The target is the bacterial chemotaxis protein CheW2.

Target sequence: MSSLVRLLGFSLSGQRYALHLDAVDRVISSVEITRLPNAPDIVLGVVNVQGRVLPVFNIRKRFGIPDKEIDLTDHLIIAHTIRRTVILLTDSVNGVIECSEQEVTKTEKIIPGMGYIEGIVKFENGMIFIHDLNQFLSLDEEKALDDALYQ

Starting minibinder sequence: SMTKKEILEILREALEEFKEYVEEKDEDDEDEDDEEILILYAEYILENPNALNDRDLRYLIKAIRAYM

Predicted complex (target, then binder):
């Protein structure tokens, strides 16, 4: 039996992306984001979630997508990496996508060296890019974020 | 070093050559699905050039050329 891949789909400026569902804790509506002085540019700020201060990633900047003002219709994806719990600010969350492992094309196979998109799923009306959150921050950015959060 | 516009022009040219290569190729198709995905992705990037930084654009061009 081939393994089922479960993904959470989201959008940024009309482009479709996904995370492995196992990495996702929950989705919440956008709330006010508090600026974090001295954080890496890729970090928009922080949000307090039930007593935990969690960093909000500017994934638009990592992907080279033009900035926009945060909208009340935006959604926050609370997710985890091997290092920490993080928040992604997205334009919308599109729901759960199920596909077989064979339907996922690993990006390393096709475009060696491209790290933060781990795979591609072709659908009837386009493509979905599976994001690897573990590759989102460099080691230096991880250290700078820790310094800004805890010092 | 090249500007992003110059890199995108090279990507456009490489993609056009690749599409011709794929169309003329025999249907011995170990790579058929991968080639189709690569074409669609490159077309998407040409319409959304801010989706990749310059380093990743170069990787995409290299991947296209390696298939030919």
């Amino acid at each position: 039996m081939s393994s089922l891949v479960r993904l959470l789909g989201f959008s940024l400026s009309g482009q479709r992306y996904a995370l492995h569902l196992d990495a996702v804790d929950r989705v919440i509506s956008s709330v006010e984001i508090t600026r974090l002085p001295n954080a890496p540019d890729i970090v928009l700020g922080v949000v307090n979630v039930q007593g935990r201060v969690l960093p909000v990633f500017n994934i638009r900047k990592r992907f080279g997508i033009p900035d926009k003002e945060i909208d009340l219709t935006d959604h926050l994806i609370i997710a985890h990496t091997i290092r920490r719990t993080v928040i992604l600010l997205t334009d919308s969350v599109n729901g759960v996508i199920e596909c077989s492992e064979q339907e996922v094309t690993k990006t390393e196979k096709i475009i060696p060296g491209m790290g933060y998109i781990e795979g591609i799923v072709k659908f009837e009306n386009g493509m979905i890019f599976i994001h690897d959150l573990n590759q989102f921050l460099s080691l230096d950015e991880e250290k700078a974020l820790d310094d800004a959060l805890y010092q | 070093s090249m500007t992003k516009k110059e890199i995108l022009e090279i990507l456009r040219e490489a993609l056009e050559e690749f599409k011709e290569y794929v169309e003329e190729k025999d249907e011995d198709d170990e790579d058929e699905d991968d080639e189709e995905i690569l074409i669609l992705y490159a077309e998407y990037i040409l319409e959304n050039p801010n989706a990749l930084n310059d380093r990743d654009l170069r990787y995409l061009i290299k991947a296209i050329r390696a298939y030919m």

All structures and binding outcomes here come from computation, and none has been measured.

## Round 1: L40E/N50Y/D56Q

Three binder residues change: Leu40 in helix 2, Asn50 in the following loop and Asp56 in helix 3. Their contacts are unknown, since the starting design has no reliable placement on the target. Together the replacements are predicted to be helpful, and this variant becomes the template, the best design so far, on which later replacements are made.

Glu40 forms a salt bridge with target Lys122. Tyr50 lies against target Gly64, Ile65 and Pro66, and its backbone hydrogen-bonds to target Tyr17. Gln56 meets target Met114, Tyr116 and Ile117. A new charge pair and the removal of an acid from a hydrophobic patch may both contribute, but their effects cannot be separated.

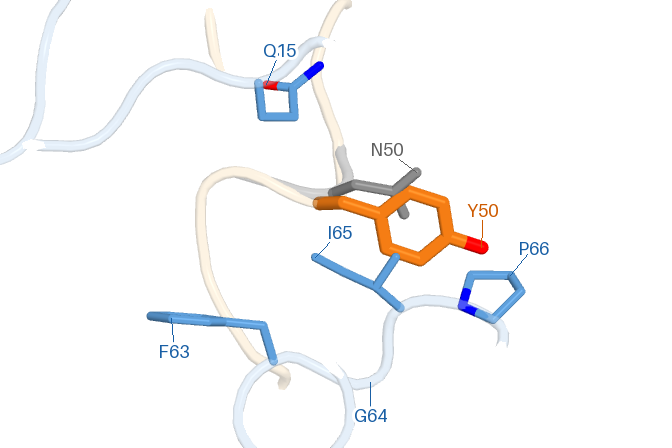
N50Y near target Gly64, Ile65 and Pro66, with the designs superimposed, the old side chain gray, the new one orange and target residues blue. In every panel, a dashed line is a polar contact in that particular model; the discussion ignores those that don't recur across predictions.

## Round 2: K4R

Binder Lys4, in helix 1, only grazes target Phe63. Arginine is predicted to be harmless but no improvement, so the template stays. Arg4 hydrogen-bonds to the backbone of target Phe63, binder Tyr44 does so to the backbone of target Met127, and binder Tyr50 and Ala51 reach target Gln15. Added contacts need not make a better design.

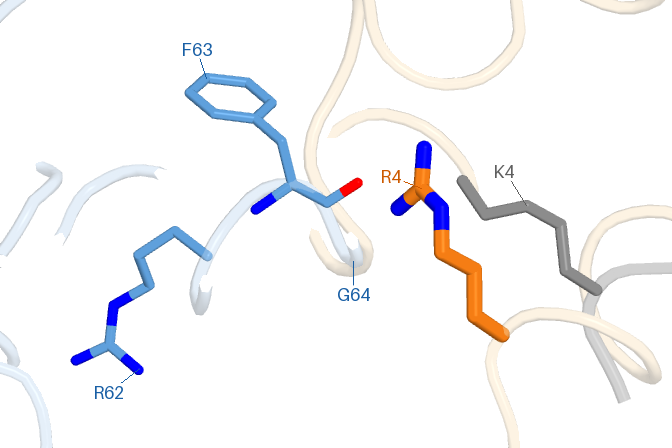
K4R beside target Arg62, Phe63 and Gly64.

## Round 3: L52R

Leu52, in the binder's loop, rests against target Met114 and Phe129. Replacing it with arginine is predicted to be very harmful. The binder can no longer be placed reliably, probably because a long, charged side chain is poorly accommodated between these nonpolar partners.

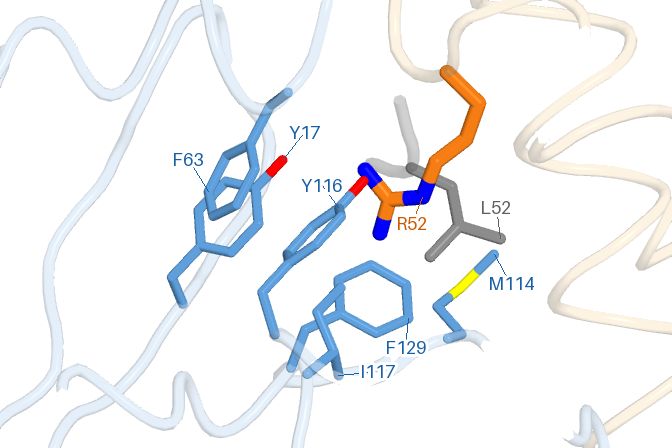
L52R with target Met114, Ile117 and Phe129.

## Round 4: E40W/Y41S/Q56F

In the template, Glu40 pairs with target Lys122, and Gln56 contacts target Met114, Tyr116 and Ile117. Tyr41, in helix 2, hydrogen-bonds to target Thr105 and touches target Ile120 and Met127. The combination is predicted to be harmful, leaving the binding mode uncertain. The removed charge, the smaller residue at 41 or the added rings could each be responsible.

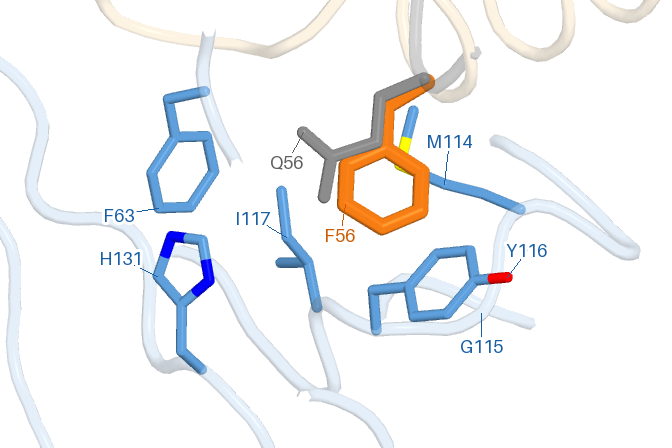
Q56F near target Met114, Tyr116 and Ile117, with the designs superimposed.

## Round 5: Y44M

Binder Tyr44 extends from helix 2 onto target Gly126, Met127 and Phe129. Methionine here is predicted to be harmful, and no dependable complex emerges. A flexible chain may be unable to cover this surface as a flat, rigid ring does.

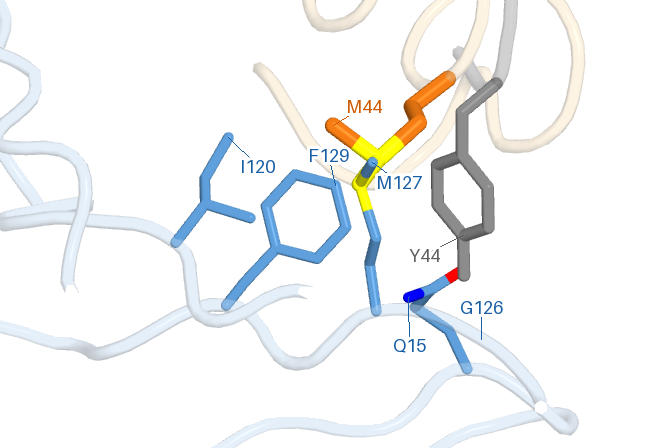
Y44M facing target Gly126, Met127 and Phe129.

## Round 6: L38E/I45F

Both positions lie in binder helix 2, where Leu38 touches target Ile111 and Ile45 touches target Phe129. The prediction for the pair is harmful, with no clear docking arrangement. Glutamate brings charge to a nonpolar contact, and phenylalanine may crowd its neighbours; either could explain the loss.

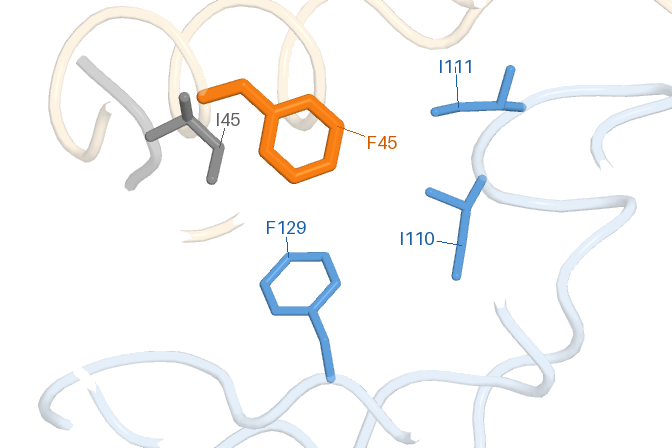
I45F near target Ile110, Ile111 and Phe129.

## Round 7: D34E/L60M/Y67F

Asp34, in binder helix 2, forms a salt bridge with target Lys109 and rests on target Ile110. In helix 3, Leu60 contacts target Ile111, while Tyr67 brushes target Lys109 and Ile110. These conservative replacements are predicted to be harmless, and the template is unchanged.

Glu34 keeps the Ile110 contact without the salt bridge, Met60 skims target Ile111 and Met114, and Phe67 just reaches target Ile110. This region seems to tolerate looser contacts when the chemistry stays similar.

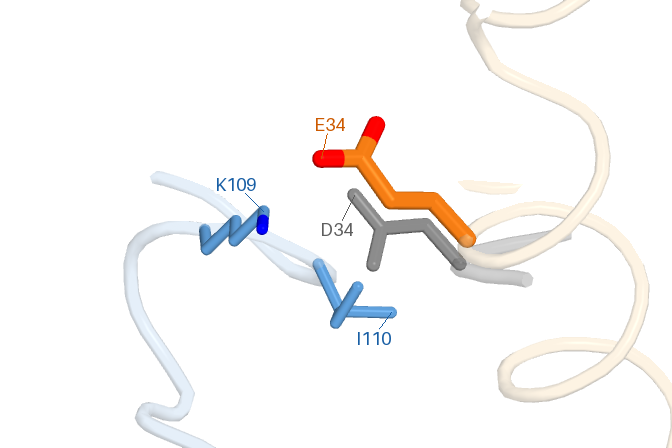
D34E beside target Lys109 and Ile110.

## Round 8: L52H/Q56A/Y59E

Binder Leu52, Gln56 and Tyr59 all converge on target Met114, and Tyr59, in helix 3, also covers target Gly113. Changing all three is predicted to be severely harmful. No trustworthy placement remains. A plausible cause is the loss of nonpolar surface around that methionine, though no single replacement can be blamed.

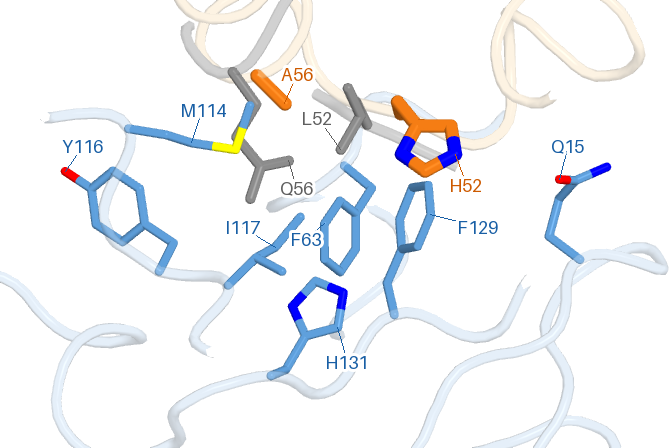
L52H/Q56A around target Met114, Ile117 and Phe129, with the designs overlaid.

## Round 9: L52Y/Q56V

Tyrosine replaces the loop leucine that meets target Met114 and Phe129, and valine replaces the glutamine beside target Met114, Tyr116 and Ile117. This is predicted to be very harmful, and the binder's position becomes uncertain. The ring may be too bulky, or the branched valine may suit the helix and its contacts poorly.

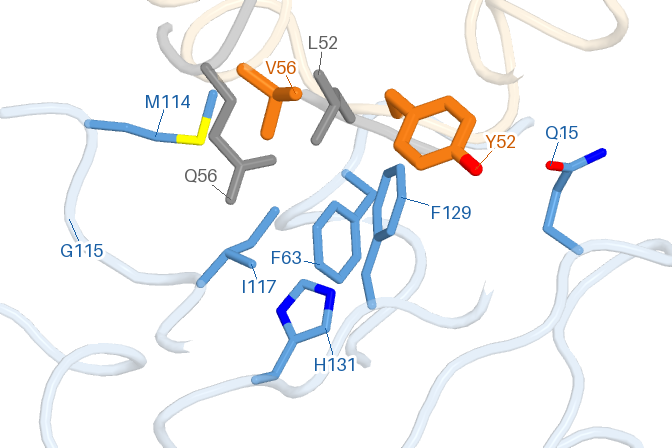
L52Y/Q56V near target Met114, Ile117 and Phe129, with the designs overlaid.

## Round 10: N48Q

Asn48, in the binder's loop, touches and hydrogen-bonds to target Gln15. Lengthening it to glutamine is predicted to be harmless, and the change is not kept. Gln48 makes only faint contact, but binder Tyr44 now hydrogen-bonds to Gln15 and, with binder Ala51, packs against it. These neighbours may compensate.

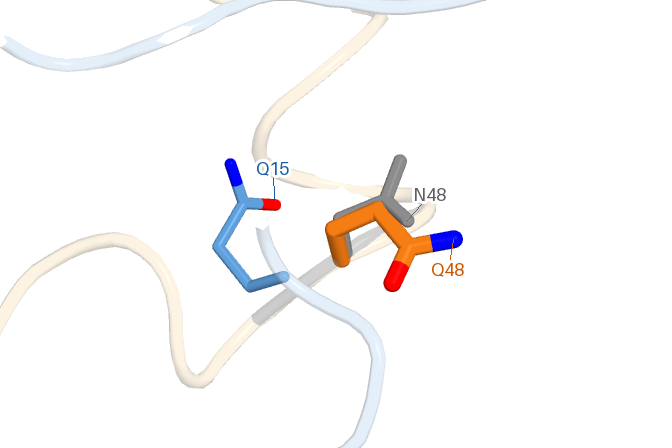
N48Q next to target Gln15.

## Round 11: Y50N

This restores the binder's original asparagine in place of Tyr50, which lies along target Gly64 to Pro66 and bonds through its backbone to target Tyr17. The reversal is predicted to be harmless; the template retains tyrosine.

Asn50 only brushes target Tyr17, Phe63 and Ile65. Binder Tyr44 and Ala51 again pick up target Gln15, while binder Gln56 loses target Tyr116. The ring appears dispensable, suggesting that the gain in round 1 owes more to L40E, D56Q or both.

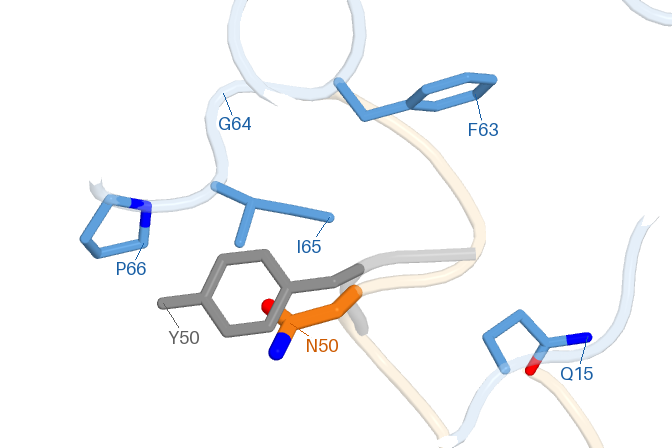
Y50N alongside target Phe63, Gly64, Ile65 and Pro66.

## Round 12: L52W

Tryptophan takes the place of binder Leu52 against target Met114 and Phe129. The effect is predicted to be harmful, and the complex is no longer well defined. Since tryptophan is also hydrophobic, size and shape probably matter at this site too.

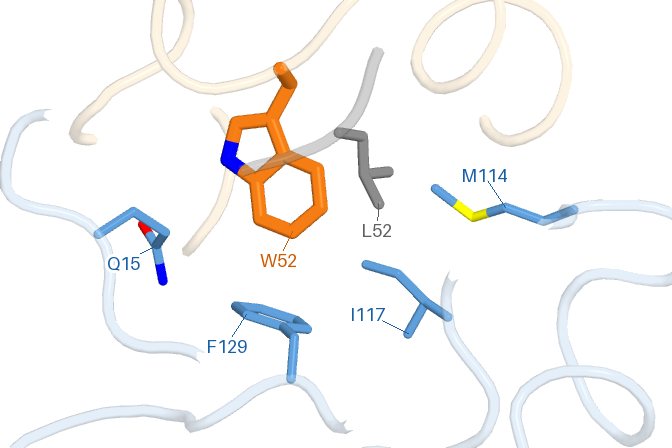
L52W with target Met114, Ile117 and Phe129.

## Round 13: L52W/N53V

The same tryptophan is joined by a replacement of loop residue Asn53, which contacts target Phe63 and hydrogen-bonds to the backbone of target Arg62. Relative to the template, the pair is predicted to be very harmful, with no reliable placement. The drop is larger than for L52W alone, hinting that Asn53 supports the loop through its hydrogen bond or backbone shape.

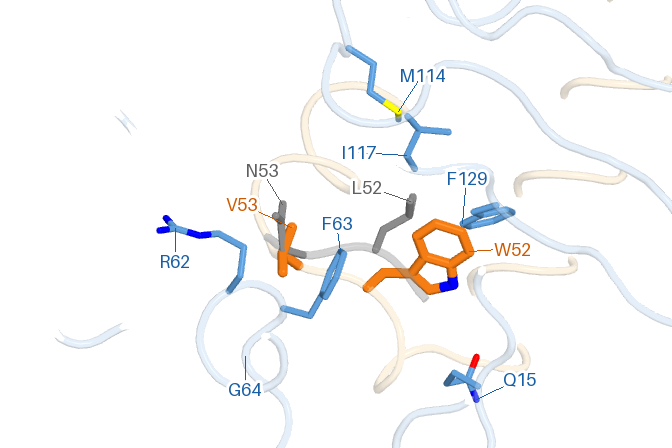
L52W/N53V near target Arg62, Phe63, Met114 and Phe129, with the designs superimposed.

## Round 14: D34N

Asparagine removes the charge from binder Asp34, the partner of target Lys109 and Ile110. It is predicted to be harmless and is not adopted. Asn34 still meets Ile110, and binder Tyr44 gains a hydrogen bond to the backbone of target Met127. As in round 7, the salt bridge seems to add little.

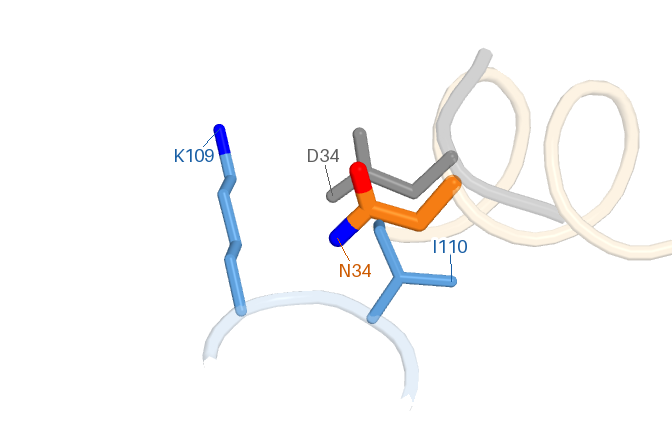
D34N beside target Lys109 and Ile110.

## Round 15: Y41V

Binder Tyr41 lies against target Thr105, Ile120 and Met127, with a hydrogen bond to the threonine. The much smaller valine is predicted to be very helpful, and this variant becomes the template.

Val41 keeps target Ile120 and Met127 but gives up Thr105. Binder Asp34 adds packing against target Lys109, while binder Tyr50 and Gln56 lose target Pro66 and Tyr116, respectively. These contacts do not explain so large a gain. Perhaps a compact hydrophobic residue lets helix 2 settle more comfortably.

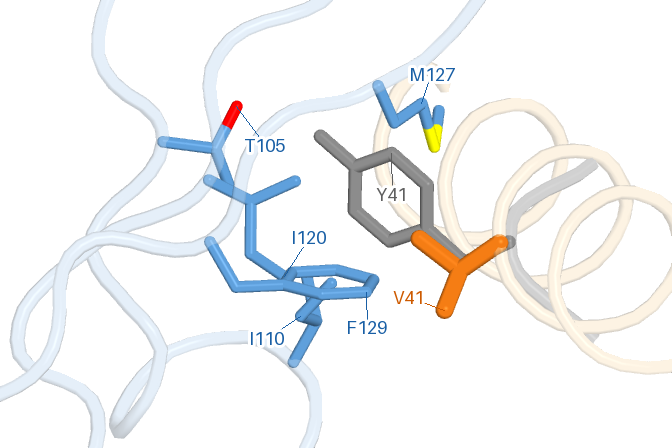
Y41V facing target Thr105, Ile120 and Met127.

## Round 16: N48Y/Y50N/L60N

In the new template, Asn48 grazes target Gln15, Tyr50 contacts target Gln15, Tyr17, Gly64 and Ile65, and Leu60 rests on target Ile111. The three replacements are predicted to be severely harmful, leaving no credible binding mode. Because the earlier template tolerates Y50N, suspicion falls on the bulk at 48 or the polarity at 60, though neither is isolated.

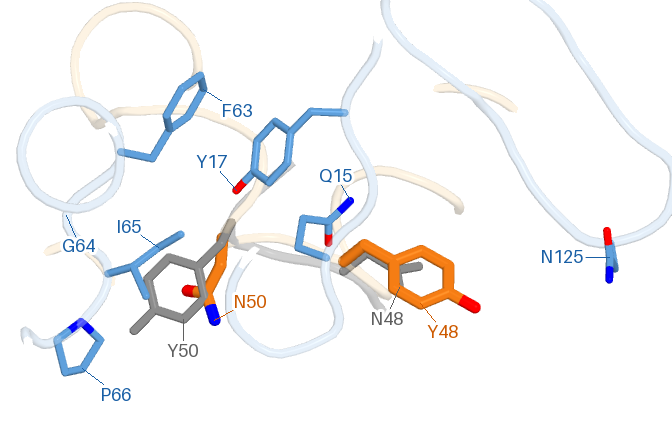
N48Y/Y50N near target Gln15, Tyr17, Gly64 and Ile65, with the designs overlaid.

## Round 17: Y44F/Y67R

Binder Tyr44 covers target Gly126, Met127 and Phe129 and now hydrogen-bonds to the Met127 backbone. Binder Tyr67 scarcely reaches target Lys109 and Ile110. This pair is predicted to be helpful, and both replacements enter the template.

Phe44 keeps the same packing partners without the hydrogen bond, and Arg67 remains peripheral. Taken with round 5, this suggests that the ring at 44 matters more than its hydroxyl. The contacts do not reveal which replacement supplies the gain.

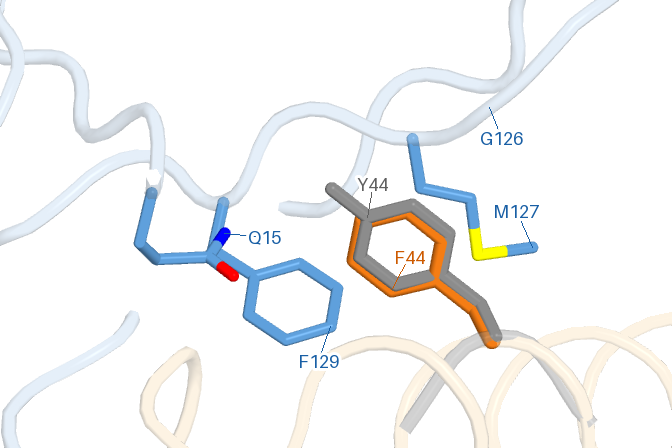
Y44F against target Gly126, Met127 and Phe129.

## Round 18: Y59K

Tyr59, in binder helix 3, lies over target Gly113 and Met114. Lysine is predicted to be harmful. It retains only the Gly113 contact, and binder Arg55 loses its hydrogen bond to the backbone of target Met114. The broad ring probably covers this target loop better than a slender, charged chain can.

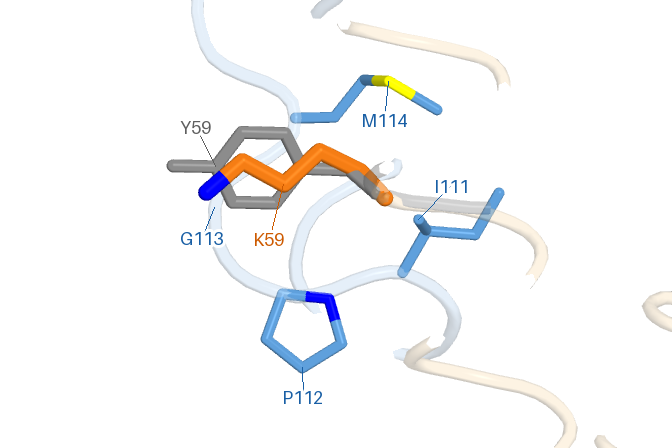
Y59K over target Pro112, Gly113 and Met114.

## Round 19: K4R

Binder Lys4, still in glancing contact with target Phe63, becomes arginine in the current template. Again the replacement is predicted to be harmless and is not kept. Arg4 makes the same faint contact, consistent with a position on the fringe of the interface.

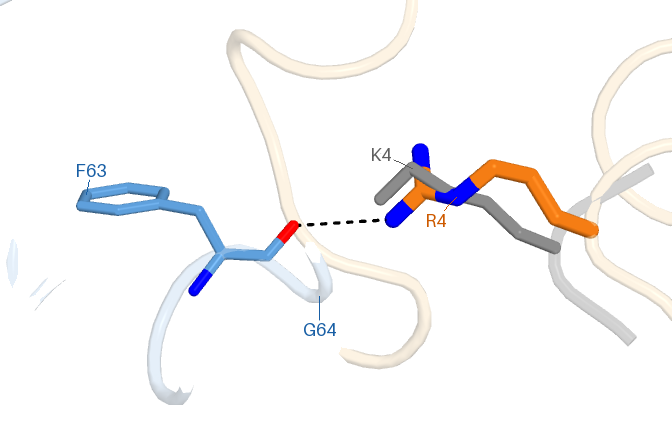
K4R near target Phe63 and Gly64.

## What the predictions favor

The best design is the template from round 17, carrying L40E/Y41V/Y44F/N50Y/D56Q/Y67R. It is predicted to be far better than the start and has a confidently modelled interface.

Final sequence: SMTKKEILEILREALEEFKEYVEEKDEDDEDEDDEEILIEVAEFILENPYALNDRQLRYLIKAIRARM

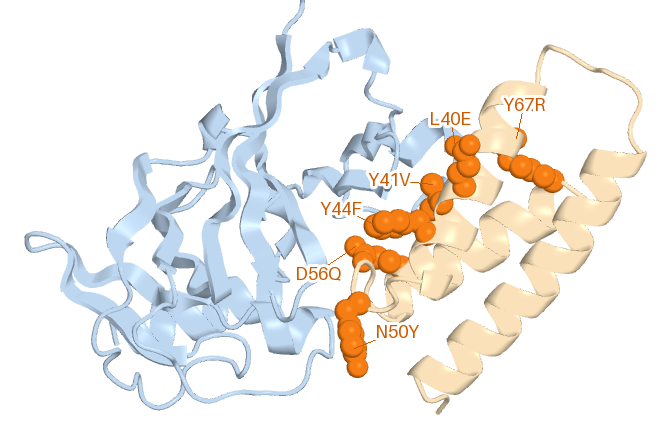
The final complex, with the target pale blue, the binder pale orange and side chains that differ from the start as orange spheres.

The predictions favor a closely fitted hydrophobic face built from binder helices 2 and 3 and the loop between them. Position 41 does best with compact valine against target Ile120 and Met127, and position 44 with an aromatic ring over target Gly126, Met127 and Phe129. At 52, leucine against target Met114 and Phe129 outperforms every variant tried, and at 59, tyrosine over target Gly113 and Met114 beats lysine. Binder Leu38, Leu60 and Ala63 on target Ile111, and binder Ile45 on target Phe129, extend this face, though none is tested alone.

Among the binder's polar residues, the favored design has Glu40 opposite target Lys122, neutral Gln56 and hydrogen-bonding Arg55 at target Met114, and Asn53 beside target Phe63, although their separate contributions are uncertain. Binder positions 4, 34, 48, 50 and 67 each accept some change.

The predictions argue against charge or bulky rings at 52 and against losing the rings at 44 and 59. More tentatively, they disfavor polar residues facing target Ile111. They give little reason to pursue hydrogen bonds at the expense of fit, since the improvements in rounds 15 and 17 each give one up.